A binder for the DUF982 domain-containing protein of the Rhizobium/Agrobacterium group faces a mixed surface. Leucines, a phenylalanine and a methionine lie along helices, close to arginines and acidic side chains, so covering the greasy parts also means taking water away from charges. Here, variants of an antibody Fv were compared on that surface. All structures and effects described were computed, and none came from a binding experiment.

Target sequence: MARTHWQQPVTIGRDVIAGPHEAIRFMDRHWPPIKGMCFARAHLSCLAALDGRETAEDARLRFEAAVSEAKLH

Starting Fv: VH: QVQLVQSGAEVKKPGSSVKVSCKASGYTSDLDQIHWVRQAPGQGLEWIGVILMSILFPAYNQKFKGRATITADKSTSTAYMELSSLRSEDTAVYYCARDGFRESGNSPPKIVWGQGTLVTVSS VL: QIQLTQSPSSLSASVGDRVTITCSASSSISNAYWYQQKPGKAPKAWIYKTSNLYSGVPSRFSGSGSGTDYTLTISSLQPEDFATYYCQQTYELPFTFGGGTKVEIK

Co-folded model of the target and the binder:
């Protein structure tokens, strides 16, 4: 499966998240206990973008909102 | 191909609870997201919530928070939705729907729906 | 939460007619999604990302729109198009659906 990538990757500390698939993996493996509606929306949007049902940029924006909700740097 | 098979129809008294199951068969992925949607007789569709199967994290429509509980068992690929403190207005067909990551083929993506489970709440 | 208002709620049209269904959102959304539902059946995904047809959906169906206003159009209505059509937004949680448009063939 071809991977969708973001023109502007999201940086969290030393991690560079290049697209929706990497974002889902990061959310599943490395996320702190703070999970709310932004986290859920981001996870849904990243899958939808991989599936072609939402844009990659919409998913990136949702992921950034989840990062902010979780207070990740 | 994925199929979602739901548990059978139920008749419940007001004040009780119901738990509907949704078993996925065929090719599935841990990235699956299982949604719950209901439809009262002659009415439109209402989103209840979702579970992220990879980490078993549920999110709810605020309207149902406190009454709905969405869970899943990864080993059996089964999601569950429990609705408590039932009222007559909870009478509806309850659907599960899978939003999943395709791992093969050139086919366009599609959301797969279960067959629906009628829950009737009457005294 | 974002409310979706569909219009008309029902319509009756002849085979071959052009049918247009509208979906108006209470605030701007990125895209609309459409489902077809026949009596006694689960909904079927029909159109995604405003204008893209799912596989197997006849080419007489089309979708368009932006911002708050979206449409589903059937260019030449066929007997098998008898169904209720729902729009959906996935811009924010909770996801919401329009009230539906029932299409009857006359």
């Amino acid at each position: 499966m071809a991977r969708t990538h973001w023109q502007q990757p999201v940086t969290i500390g030393r991690d560079v998240i290049a697209g929706p698939h990497e974002a889902i993996r990061f959310m599943d493996r490395h996320w702190p206990p703070i999970k709310g509606m932004c986290f859920a929306r981001a996870h849904l949007s990243c899958l939808a973008a991989l599936d072609g049902r939402e844009t990659a940029e919409d998913a990136r924006l949702r992921f950034e909102a989840a990062v902010s909700e979780a207070k990740l740097h | 191909q994925v199929q979602l098979v739901q548990s059978g129809a139920e008749v419940k008294k007001p004040g009780s609870s119901v738990k509907v199951s949704c078993k996925a068969s065929g090719y599935t992925s841990d990235l699956d997201q299982i949604h719950w949607v209901r439809q009262a007789p002659g009415q439109g569709l209402e989103w209840i919530g979702v579970i992220l199967m990879s980490i078993l994290f549920p999110a709810y429509n605020q309207k149902f928070k406190g009454r709905a509980t969405i869970t899943a068992d990864k080993s059996t690929s089964t999601a569950y939705m429990e609705l408590s403190s039932l009222r007559s207005e909870d009478t509806a067909v309850y659907y599960c729907a899978r939003d999943g990551f395709r791992e093969s083929g050139n086919s366009p993506p599609k959301i797969v729906w279960g067959q629906g489970t009628l829950v009737t709440v009457s005294s | 939460q974002i409310q979706l208002t569909q219009s008309p709620s029902s319509l009756s049209a002849s085979v071959g007619d052009r049918v247009t269904i509208t979906c108006s959102a209470s605030s701007s959304i990125s895209n609309a999604y459409w489902y077809q539902q026949k009596p006694g059946k689960a909904p079927k995904a029909w159109i995604y990302k405003t204008s893209n047809l799912y596989s197997g959906v006849p080419s007489r169906f089309s979708g368009s729109g932006s911002g708050t206003d979206y449409t589903l159009t059937i260019s030449s209505l066929q007997p098998e198009d008898f169904a209720t059509y729902y729009c959906q937004q996935t811009y924010e949680l909770p996801f919401t659906f329009g009230g539906g448009t029932k299409v009857e063939i006359k």

Residues are numbered sequentially along each chain, not by an antibody scheme. Each trial modified the best design so far, called the template.

In the first trial, predicted binding after light-chain K49Y+T90E was weaker. In CDR-L2, tyrosine lay against target E54 and T55 but lost the lysine's hydrogen bond to the backbone of target G52. In CDR-L3, glutamate gained a salt bridge to target R53 but sat near target E54, formerly the threonine's hydrogen-bond partner. Either the lost bonds or charge repulsion could have outweighed the new bridge.

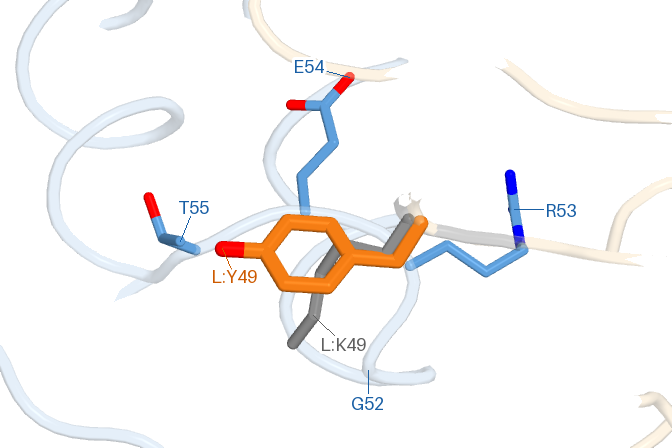
Light-chain K49Y, with the old side chain gray, the new one orange, and target G52, R53, E54 and T55 blue. The close-ups each come from a single predicted structure, whose polar contacts are dashed; the text counts only contacts that most of the models share.

The variant with heavy-chain A59W + light-chain Y54W was one to drop, modelled to bind far worse. The CDR-H2 alanine had only grazed target M37 and A40, and the CDR-L2 tyrosine target R53. The tryptophans may have been too bulky, but the variant could not be placed reliably on the target.

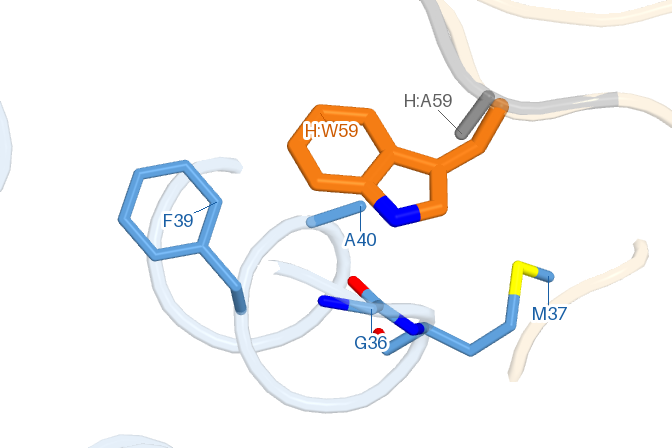
Heavy-chain A59W, overlaid on the template's pose, beside target M37, F39 and A40.

The light-chain Y48M substitution left predicted affinity about the same. Methionine at this framework position rested against target R53 as tyrosine had, although light-chain K49 lost its bond to target G52. The template stayed unchanged.

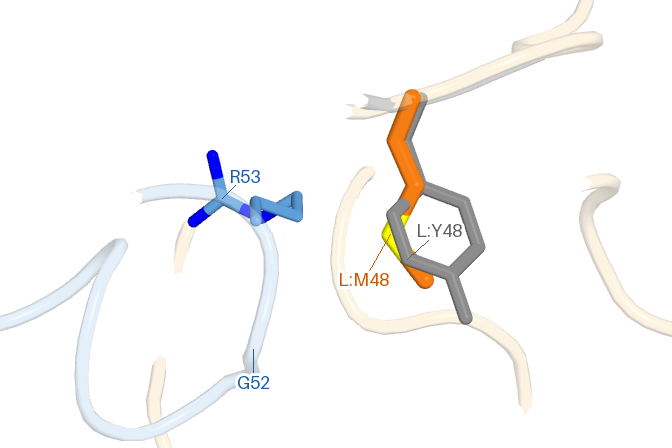
Light-chain Y48M beside target G52 and R53.

The computed consequence of light-chain L93N was greatly weakened binding. This CDR-L3 leucine had nestled among target M37, R41 and L44. No dependable complex emerged with asparagine, whose polar amide was probably a poor match for that largely greasy patch.

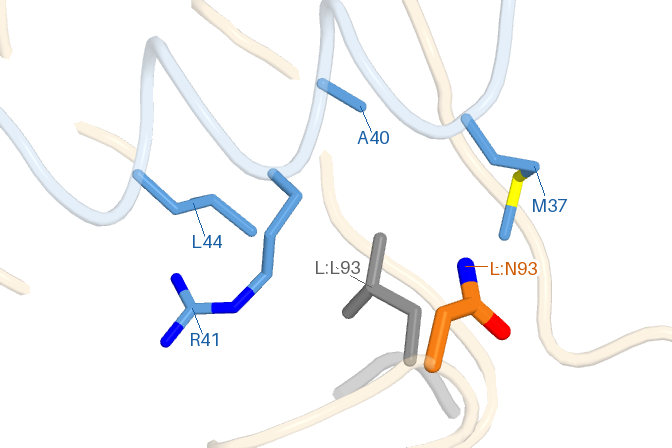
Light-chain L93N, overlaid on the template's pose, among target M37, A40, R41 and L44.

Light-chain Y91G+L93I was worth a look, because it severely impaired predicted binding. In the template's CDR-L3, the tyrosine had leaned on target R62 while its backbone bonded to target R41 and R62. Glycine may have loosened the loop, and isoleucine may have fitted the leucine's niche badly, but the variant's placement was too uncertain to tell.

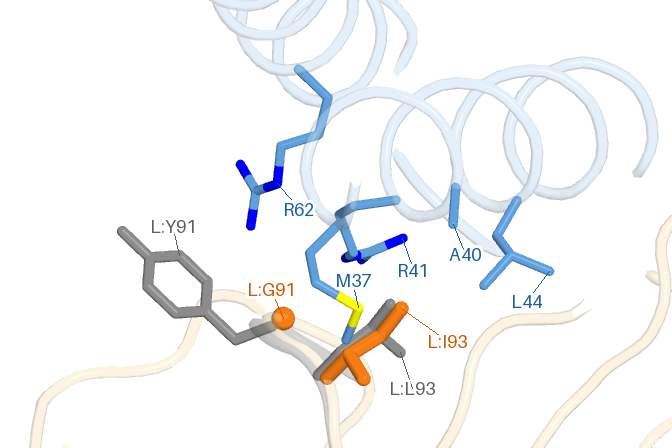
Light-chain Y91G+L93I, overlaid on the template's pose, near target M37, R41, L44 and R62.

Modelled binding by the light-chain K49Q+Y91S variant trailed far behind the template's. Glutamine kept the lysine's contacts and added a hydrogen bond to the backbone of target R53. Serine lost both the tyrosine's packing against target R62 and the backbone bond to target R41. That made serine the likelier cause, though neither substitution was tested alone.

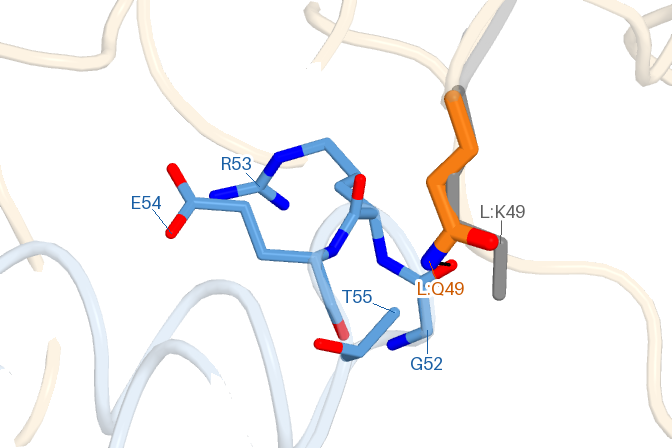
Light-chain K49Q beside target G52, R53, E54 and T55.

Expected binding after light-chain Y48L was essentially the same, and the template kept its tyrosine. Like methionine, leucine maintained the contact with target R53, suggesting that a nonpolar side chain could do this job without a ring.

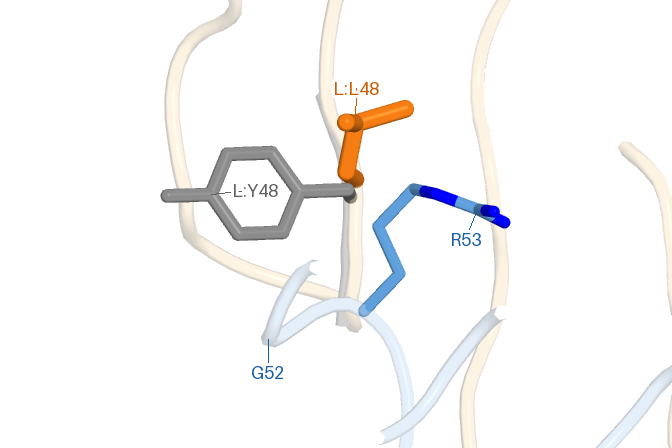
Light-chain Y48L next to target G52 and R53.

The light-chain K49H+L93V variant was set aside, predicted to bind far worse. It gave no trustworthy binding geometry. Histidine might have missed the lysine's bond to target G52, and the shorter valine might have fallen short of the leucine's partners around target R41.

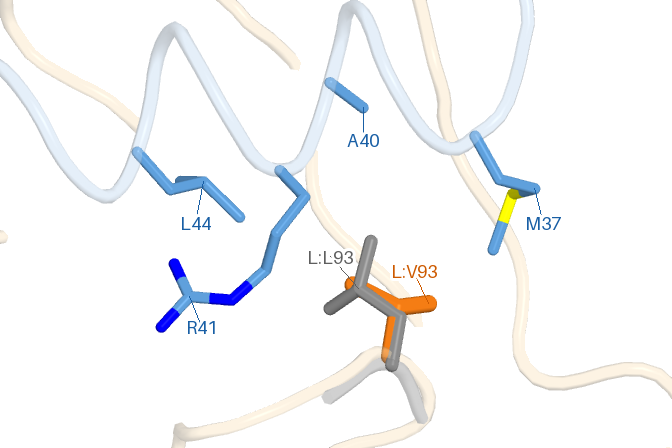
Light-chain L93V, overlaid on the template's pose, facing target M37, A40, R41 and L44.

Heavy-chain D99E + light-chain T90A sharply compromised computed affinity. The longer acid in CDR-H3 kept the salt bridge to target R53, but alanine lacked the threonine's hydroxyl and lost the bond to target E54. Heavy-chain Q33 also lost a hydrogen bond to target H43. These losses may have contributed, though each substitution's share remained unclear.

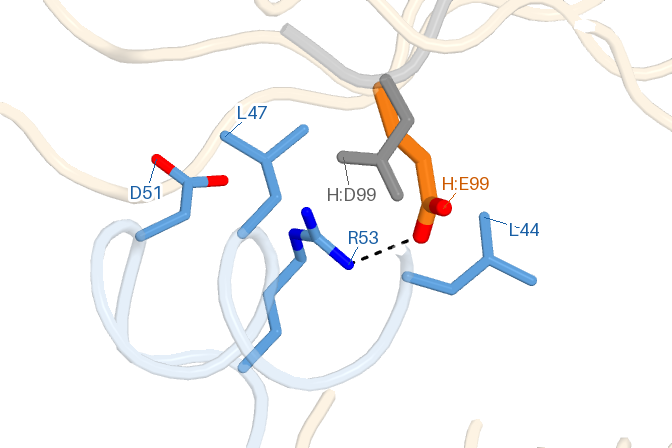
Heavy-chain D99E near target L44, L47, D51 and R53.

Heavy-chain Q33S+F101I resulted in stronger predicted binding and became the template. In CDR-H1, serine gave up the glutamine's hydrogen bonds to target H43 and only skimmed target L44 and L47. In CDR-H3, isoleucine covered target L47 and L50 as phenylalanine had.

Elsewhere, heavy-chain S54 picked up a bond to target H43 and the heavy-chain G100 backbone gained one to target R53, while light-chain L93 drew away from target L44. The smaller side chains may together have let the loops settle more favorably.

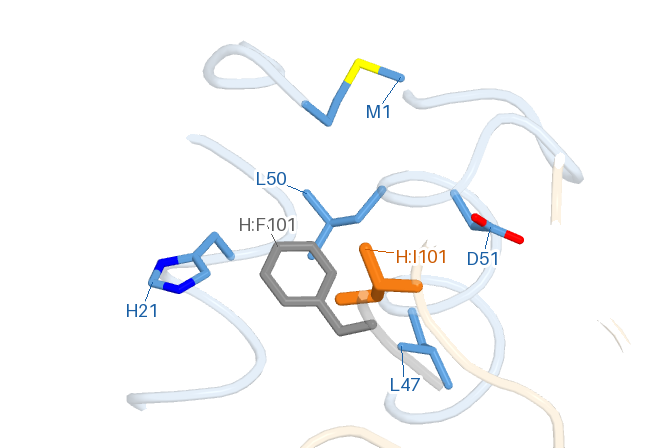
Heavy-chain F101I beside target L47, L50 and D51.

Heavy-chain P109K merited attention, because it improved modelled binding, and it was carried forward. The CDR-H3 proline had rested on target R53, whereas lysine bonded to target D51 through its backbone. Heavy-chain P108 took up contact with target R53 as heavy-chain I111 lost it. The bond from heavy-chain S54 to target H43 also went, along with a salt bridge from heavy-chain R102 to target D51. Replacing proline frees a backbone NH and relaxes the loop, which may have mattered more than the added charge.

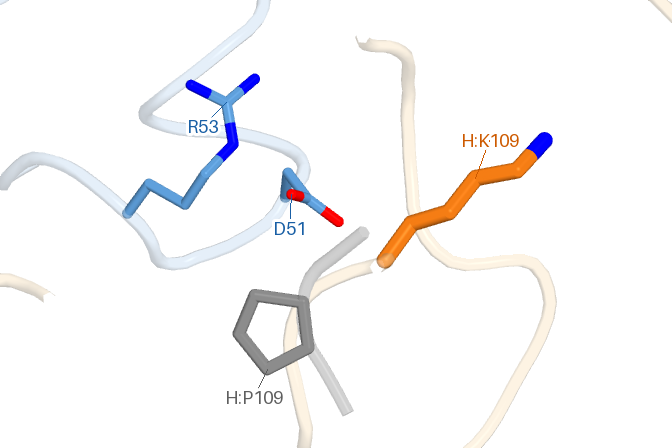
Heavy-chain P109K with target D51 and R53.

Predicted binding by the heavy-chain L31Y+D99L variant surpassed the template's, and both substitutions were kept. In CDR-H1, leucine had hardly reached target I24 and L47; tyrosine lay against both and against target H21, to which it also hydrogen-bonded. In CDR-H3, the new leucine surrendered the salt bridge to target R53 but stayed in contact with it. Fuller helix coverage, removal of an acid that was costly to bury, or both could explain the gain.

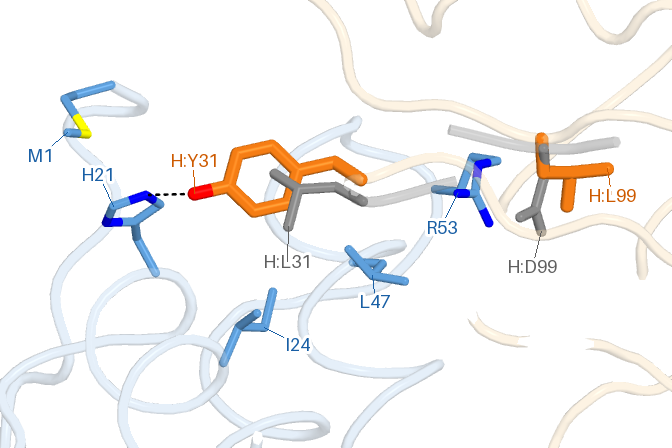
Heavy-chain L31Y+D99L with target H21, I24, L47 and R53.

After heavy-chain P108R + light-chain L93V, computed binding was weaker. In CDR-H3, arginine traded the proline's contact with target R53 for a bond to the backbone of target D51, while heavy-chain I101 and K109 lost their contacts with that aspartate. Valine reached only target M37, where leucine had also met target A40 and R41. Either change could have been responsible.

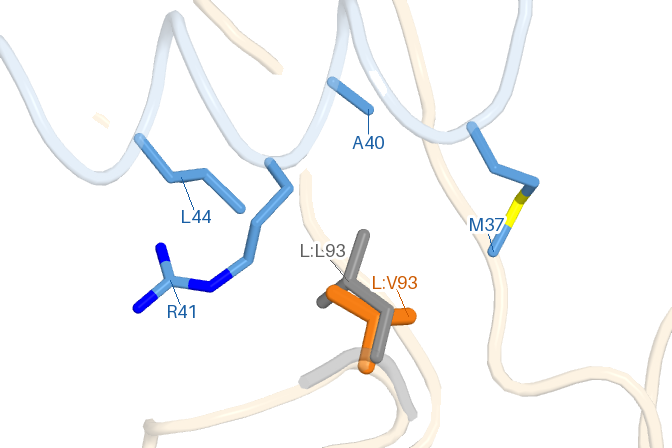
Light-chain L93V beside target M37, A40, R41 and L44.

The heavy-chain L52I+F57K variant brought no real gain or loss in predicted binding and was not adopted. Within CDR-H2, isoleucine preserved the leucine's contacts with target H43 and L44, while lysine stayed against target K35 but lost the ring's contact with target F39. Light-chain F95 also parted from target L44. The contacts did not reveal why these losses were tolerated.

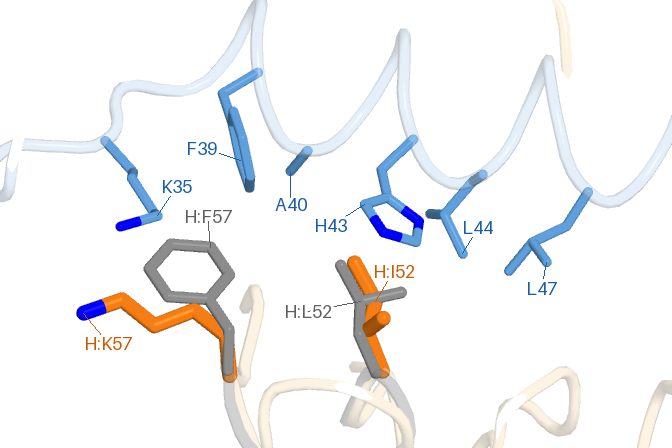
Heavy-chain L52I+F57K near target K35, F39, H43 and L44.

Heavy-chain Y31L + light-chain N31Y largely spared modelled affinity, leaving the template in place. The return to leucine removed contacts with target H21 and I24. In CDR-L1, tyrosine touched and hydrogen-bonded to target D58, where asparagine had had no steady partner, although light-chain bonds to target G52 and E54 disappeared. Gains and losses may have cancelled.

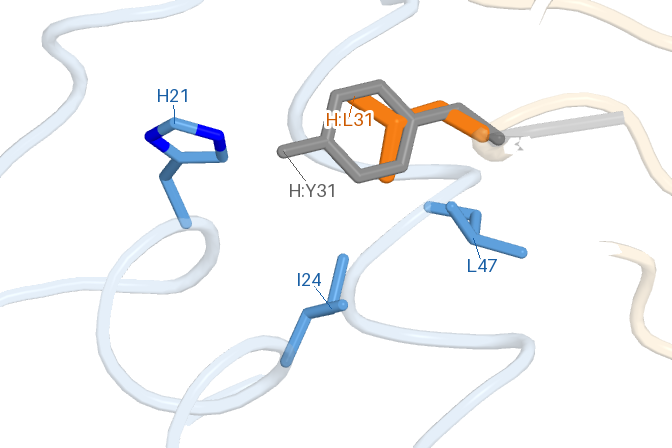
Heavy-chain Y31L beside target H21, I24 and L47.

The expected result of light-chain Y54F was roughly preserved binding, and it was not carried forward. Phenylalanine sat more fully against target R53 than tyrosine had. Light-chain S30 and Y33 gained hydrogen bonds to target side chains, but backbone bonds with target R53 and R41 were lost, apparently an even exchange.

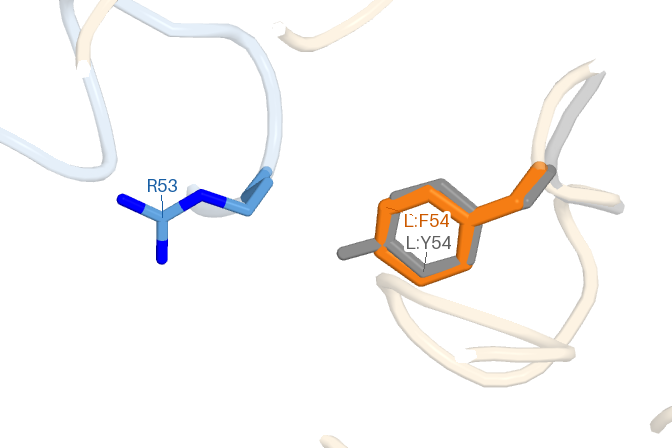
Light-chain Y54F next to target R53.

The best design overall carried heavy-chain L31Y+Q33S+D99L+F101I+P109K with the starting light chain. It was predicted to bind far better than the start, with a confidently modelled interface.

Final Fv: VH: QVQLVQSGAEVKKPGSSVKVSCKASGYTSDYDSIHWVRQAPGQGLEWIGVILMSILFPAYNQKFKGRATITADKSTSTAYMELSSLRSEDTAVYYCARLGIRESGNSPKKIVWGQGTLVTVSS VL: QIQLTQSPSSLSASVGDRVTITCSASSSISNAYWYQQKPGKAPKAWIYKTSNLYSGVPSRFSGSGSGTDYTLTISSLQPEDFATYYCQQTYELPFTFGGGTKVEIK

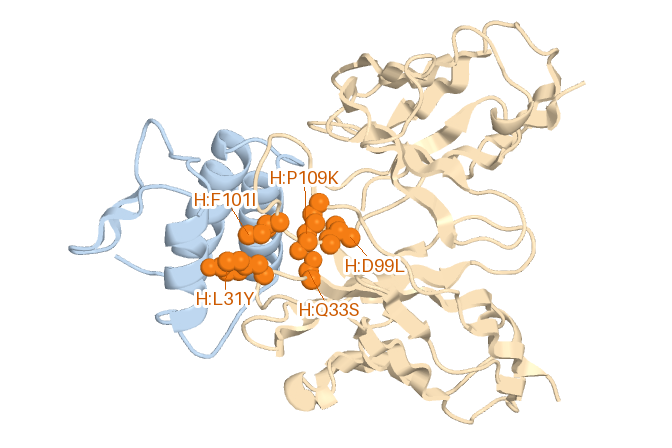
The final complex, with the target pale blue, the binder pale orange and the side chains that differ from the start as orange spheres.

On the target's helices, the predictions favored nonpolar coverage with a few well-placed hydrogen bonds. Heavy-chain Y31 spanned target H21, I24 and L47, and heavy-chain I101, paired with a small serine at heavy-chain 33, covered target L47 and L50. Aliphatic heavy-chain V50 and L52 met target L44, while heavy-chain S54 bonded to target D28. Around target D51 and R53, the favored arrangement used backbone bonds from heavy-chain G100 and K109 and a leucine at heavy-chain 99, where a salt bridge was dispensable.

On the light chain, the predictions favored keeping L93 against target M37 and R41, and avoiding asparagine there in particular. They also supported light-chain K49 and T90 as hydrogen-bond partners for target G52 and E54, and light-chain Y91 beside target R62, though these were changed only in pairs. Light-chain 48 accepted other nonpolar side chains. Paired trials further argued against valine or isoleucine at light-chain 93, a small residue at light-chain 91, an acid near target E54, and tryptophans at heavy-chain 59 and light-chain 54.